# Fitting a minibinder to a CheW-like domain

The binder covers a surface built mostly from β-strands, where hydrophobic side chains mix with charged ones and a nearby loop presents a lysine and an arginine. This surface belongs to a CheW-like domain-containing protein from Roseobacteraceae.

Target sequence: MHDTQTESRTANRVEIVCFTVEDQDFSIEISHVLEIRGWTSTTTLPHAPDFVVGMMNLRGTVLPVVDLSLRLGFGKTEPGKRHVIIIAQIDHKIIGFLVDAVSDIITVDEAEMQATPDVSSSRTQAFIRGVHSLDDKLVRAIDVREVLPREAPLSA

Starting minibinder, 65 residues long: QELSEEEIEEVVRLLKEGYDYDDGFTYRSLVRLKSGDYALVTFFVRREGNELEIEILRVRKFKRQ

All structures and binding effects described here are computed, and none has been measured. Each mutant is made from, and compared with, the best design so far, called the baseline.

## The binder's first strand and its neighbours

Problem: What does F25E, in the binder's first strand, do to the complex?

Solution: Predicted affinity falls. F25 rests against target R82. Glutamate could in principle pair with that arginine, but the mutant has no reliable pose, and the ring's broad surface may matter more than an opposite charge.

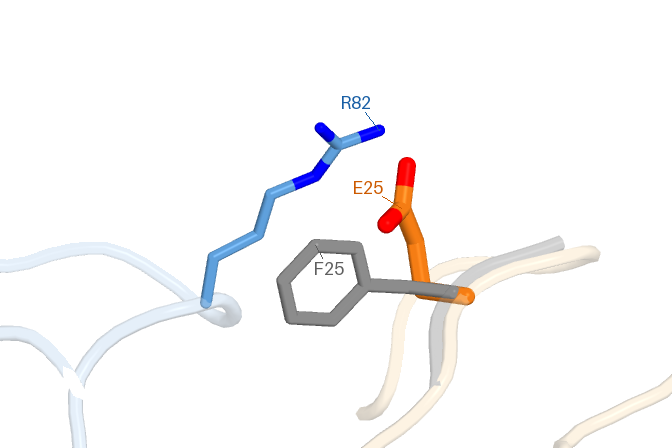
F25E overlaid on the baseline pose near target R82, with the old side chain gray, the new one orange and target residues blue. These views use one predicted model apiece and draw its polar contacts as dashes; the text follows the consensus of the predictions, so the two can differ.

Problem: How does the charge reversal R28E, on the same strand, fare?

Solution: It is predicted to destabilize the complex. R28 lies against target V102 and S103 and hydrogen-bonds to their backbone. Glutamate's placement is uncertain, but it is shorter and cannot donate such bonds.

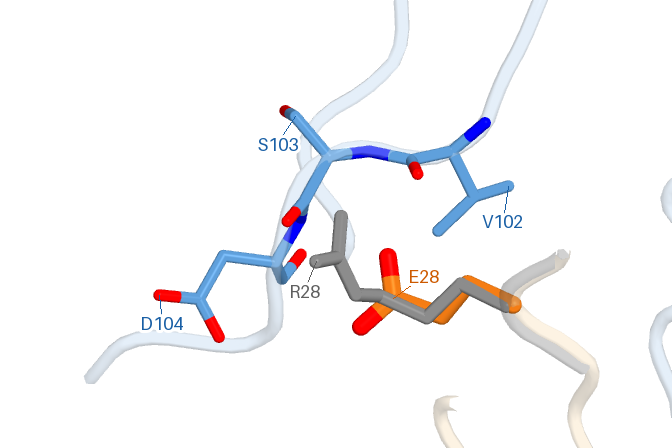
R28E overlaid on the baseline pose, beside target V102, S103 and D104.

Problem: What happens when L30N accompanies F62K, in the third strand?

Solution: Predicted affinity falls sharply. L30 touches target E35 and I36 and pairs backbone to backbone with I36, while F62 covers target E15 and I105. No dependable pose emerges, plausibly because two hydrophobic contacts turn polar at once.

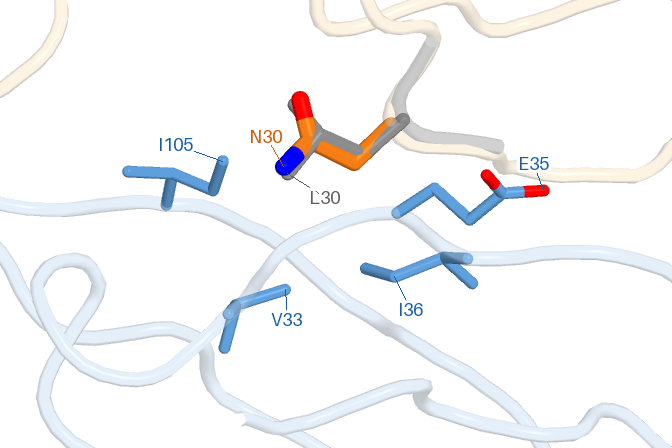
L30N overlaid on the baseline pose, with target V33, E35, I36 and I105.

Problem: What about L30M and F62Y at those positions?

Solution: The pair is predicted to destabilize the complex. Methionine stays hydrophobic and tyrosine stays aromatic, yet the binding geometry becomes uncertain. Exact shape may matter around target I36 and I105.

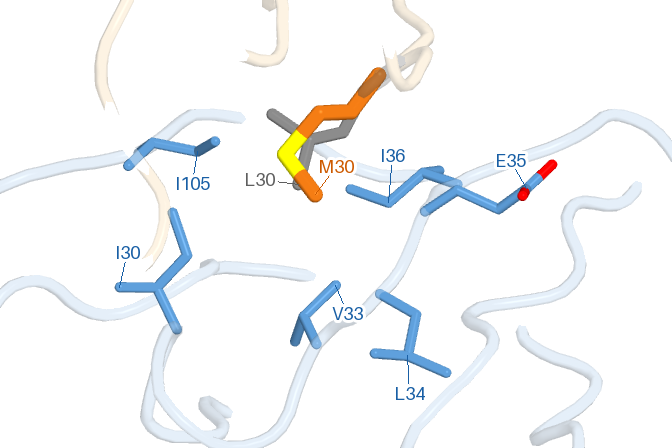
L30M among target I30, V33, L34, E35, I36 and I105.

Problem: How does R28E behave alongside the loop substitution D22M?

Solution: Predicted affinity falls. D22 touches target K81 and forms a salt bridge with target R82. Methionine cannot make that bridge, and R28's hydrogen-bond donors are gone too. The new contacts remain unresolved.

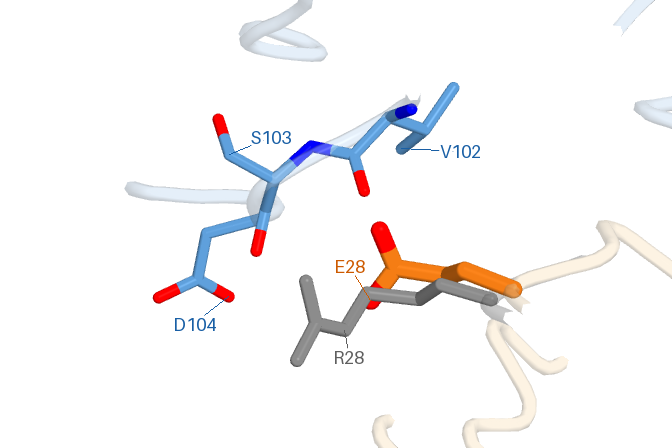
R28E placed on the baseline pose, near target V102, S103 and D104.

Problem: What follows from L30Q with F62K?

Solution: Predicted affinity drops steeply, and no pose is trustworthy. Glutamine reaches farther than asparagine, but this pair likewise puts polar groups where the baseline meets target I36 and I105.

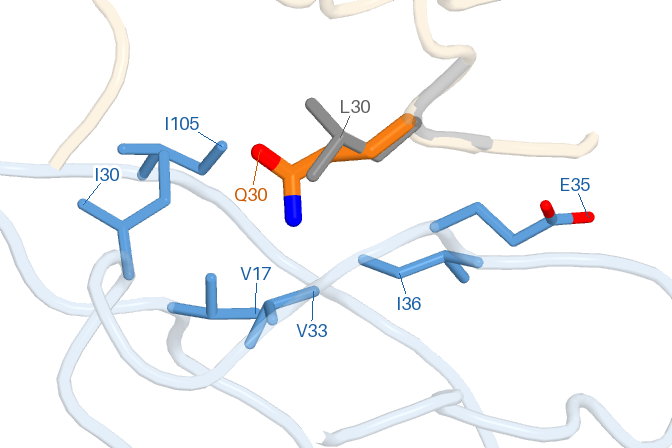
L30Q overlaid on the baseline pose, with target residues including E35, I36 and I105.

Problem: And L30V with F62L?

Solution: This mutant is predicted to destabilize the complex. Both side chains remain hydrophobic but shrink, so they may cover target I36 and I105 less fully, although the pose is too uncertain to tell.

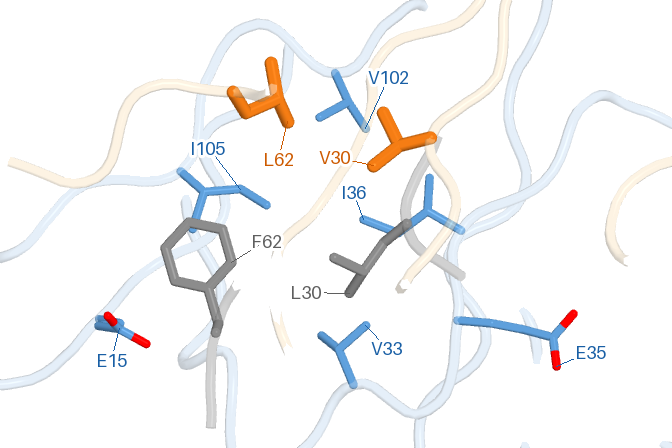
L30V and F62L with target E15, V33, E35, I36, V102 and I105.

## Across the binder's sheet and loop

Problem: What is the effect of R60M, in the third strand?

Solution: Predicted affinity falls. R60 forms a salt bridge with target D104 and a hydrogen bond to the backbone of target I105. Methionine can replace neither, which may be why the mutant has no clear placement.

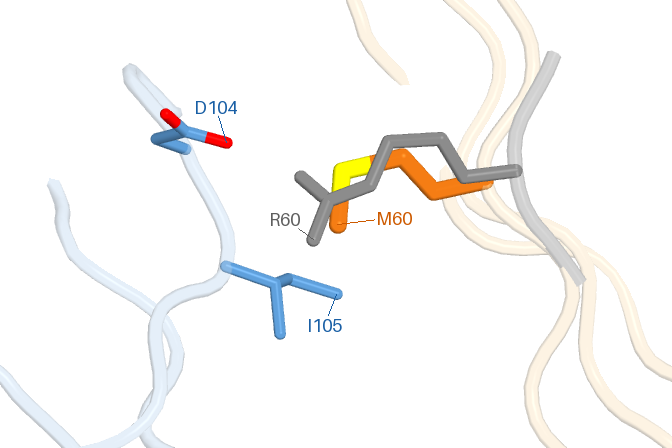
R60M overlaid on the baseline pose, beside target D104 and I105.

Problem: How does R60N fare with D20N, in the loop?

Solution: Together they are predicted to destabilize the complex, leaving its geometry unsettled. D20 only grazes target W39, T40 and K81. Losing R60's salt bridge is a plausible cause, but the two effects cannot be separated.

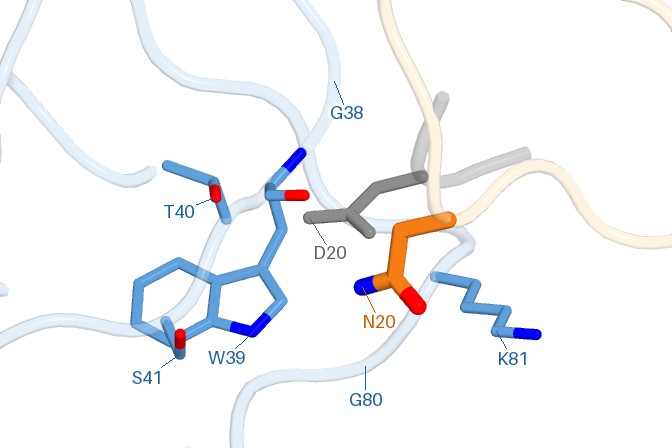
D20N overlaid on the baseline pose, near target residues including W39, T40 and K81.

Problem: What do the first-strand substitutions R28A and L30T do?

Solution: Predicted affinity falls, with no reliable pose. Alanine lacks arginine's reach toward target V102 and S103, and threonine offers target I36 less hydrophobic surface. Either could contribute.

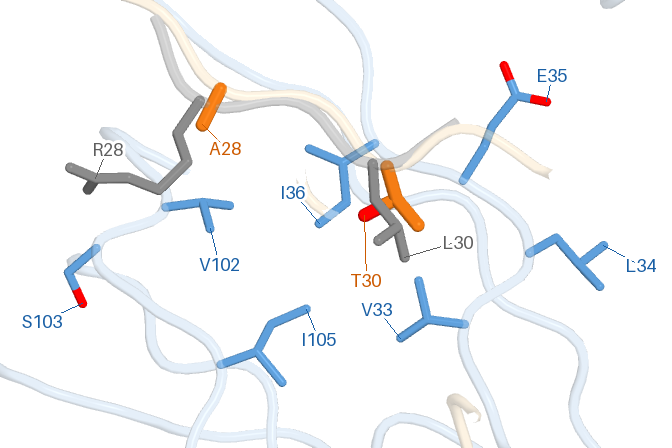
R28A and L30T overlaid on the baseline pose, with target residues including E35, I36, V102 and S103.

Problem: What comes of pairing D20A with L40H, in the second strand?

Solution: The pair is predicted to destabilize the complex. D20's contacts are marginal, whereas L40 sits against target I105. The more polar histidine may suit that isoleucine poorly, though its position is uncertain.

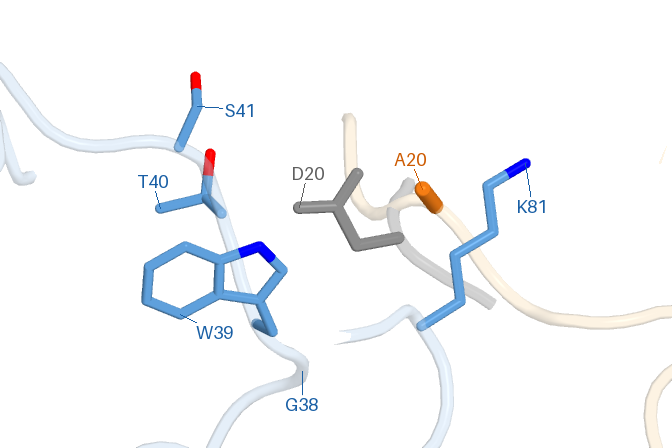
D20A overlaid on the baseline pose, near target G38, W39, T40, S41 and K81.

Problem: What does L40F do on its own?

Solution: Predicted affinity rises sharply. Leucine contacts only target I105, while phenylalanine also reaches target V102 and D104. The larger ring probably fills space that leucine leaves open. L40F joins the baseline.

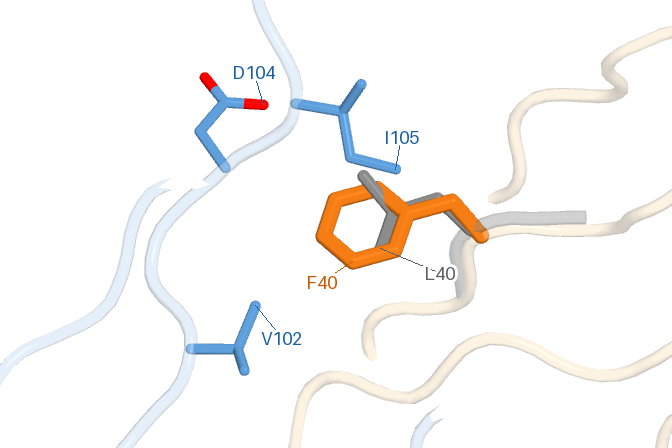
L40F with target V102, D104 and I105.

## Along the target's basic loop and the strand around I36

Problem: How does the baseline respond to D22N with F25L?

Solution: Predicted affinity falls a long way. N22 still touches target K81 but loses both the packing and the salt bridge with target R82. L25 keeps contact with R82. The missing charge is a likely factor, though the missing ring may also count.

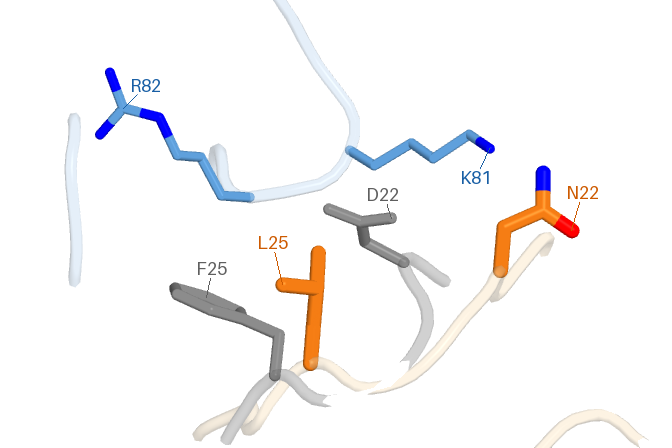
D22N and F25L beside target K81 and R82.

Problem: What about F25I with R28Y?

Solution: They are predicted to destabilize the complex severely. In the baseline, F25 meets target R82, and R28 touches target S103 and hydrogen-bonds to its backbone. The replacements may reproduce neither arrangement, but there is no dependable pose to check.

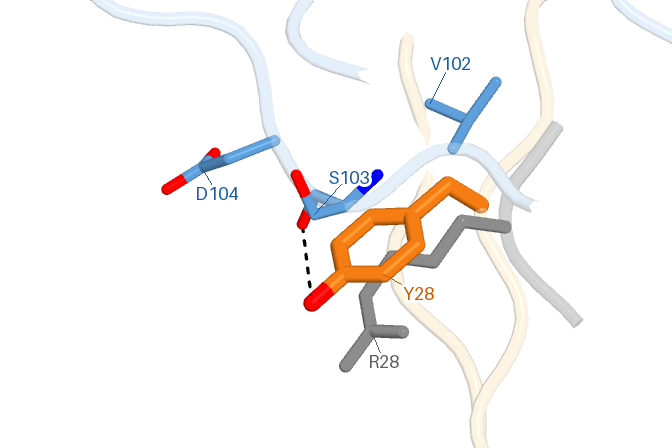
R28Y near target V102, S103 and D104.

Problem: What happens with G18Q, in the helix, and S29L, in the first strand?

Solution: Predicted affinity rises. S29 merely brushes target I36 and R37, whereas L29 nestles against both and against target V84. Q18 retains glycine's backbone hydrogen bond to R37. Added hydrophobic packing could explain the gain, but neither substitution is tested alone. Both carry forward.

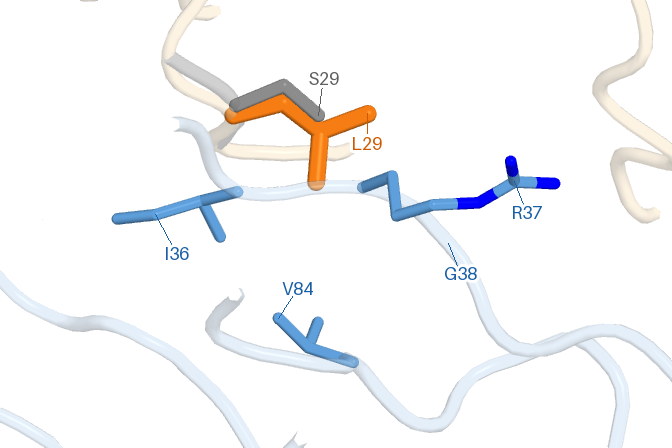
S29L with target I36, R37, G38 and V84.

Problem: How do F25L and L30M work together?

Solution: The combination is predicted to destabilize the complex. L25 still touches target R82, M30 keeps leucine's contacts and adds target V33, and binder Y38 now rests on target L34. Binder D22, however, leaves R82 and switches its salt bridge to target K81. That shift may outweigh the extra packing.

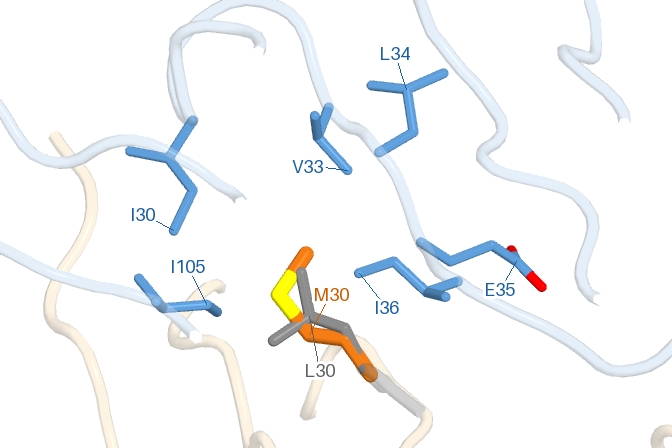
L30M beside target I30, V33, L34, E35, I36 and I105.

Problem: What results from D22E with Y38L, in the second strand?

Solution: This mutant is predicted to stabilize the complex. E22 preserves the contacts with target K81 and R82, including the R82 salt bridge. Y38 only skims target L34, while L38 settles against target I30. Binder R32 also gains packing with target L34 and hydrogen bonds to the backbone of target V33 and L34, perhaps because leucine leaves it room. Both substitutions are kept, though their separate contributions are unknown.

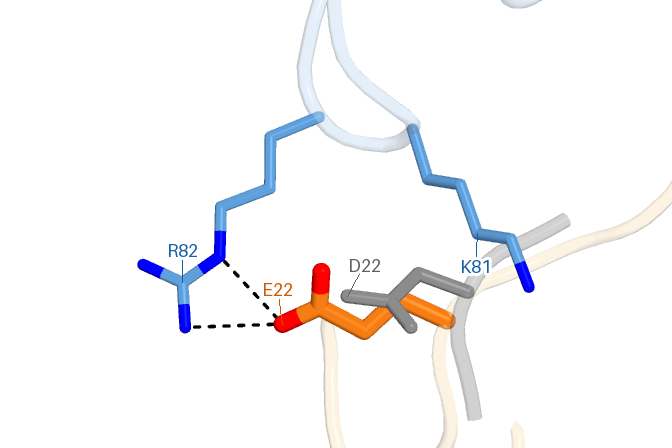
D22E beside target K81 and R82.

## The whole interface

The best design carries G18Q, D22E, S29L, Y38L and L40F. Its interface is modelled with confidence, and its predicted affinity is far above that of the starting design.

Final sequence: QELSEEEIEEVVRLLKEQYDYEDGFTYRLLVRLKSGDLAFVTFFVRREGNELEIEILRVRKFKRQ

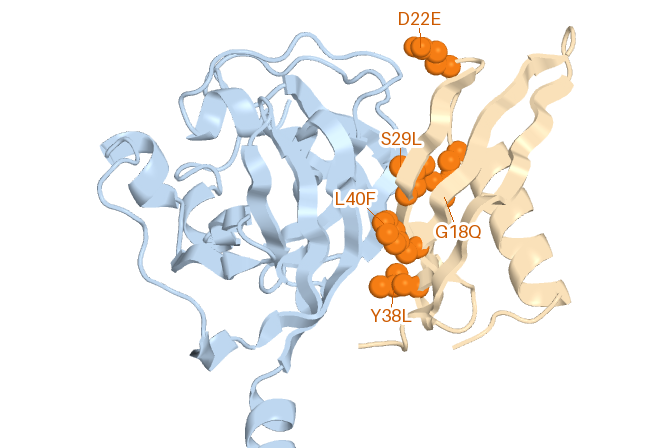
The final complex, with the target pale blue, the binder pale orange and side chains that differ from the start as orange spheres.

The predictions favor a binder that pairs its first strand with target I36 and surrounds that pairing with well-fitted hydrophobic side chains. The clearest evidence is for phenylalanine at binder position 40, spanning target V102, D104 and I105. Binder L29 and L30 cover target I36, L38 meets target I30, and F62 lies across target E15, I30 and I105.

Around this core, the predictions favor matched charges: an acidic side chain at binder position 22 facing target R82, and arginine at 60 facing target D104. They also favor keeping binder F25 against target R82 and binder R28 against target S103.

The changes to avoid, judged mostly from paired substitutions, are removing the charge at binder position 22 or 60, replacing F25 or R28, and making positions 30 and 62 polar together. Even conservative replacements of L30 and F62 as a pair lower predicted affinity, which suggests that this target is sensitive to shape as well as hydrophobicity.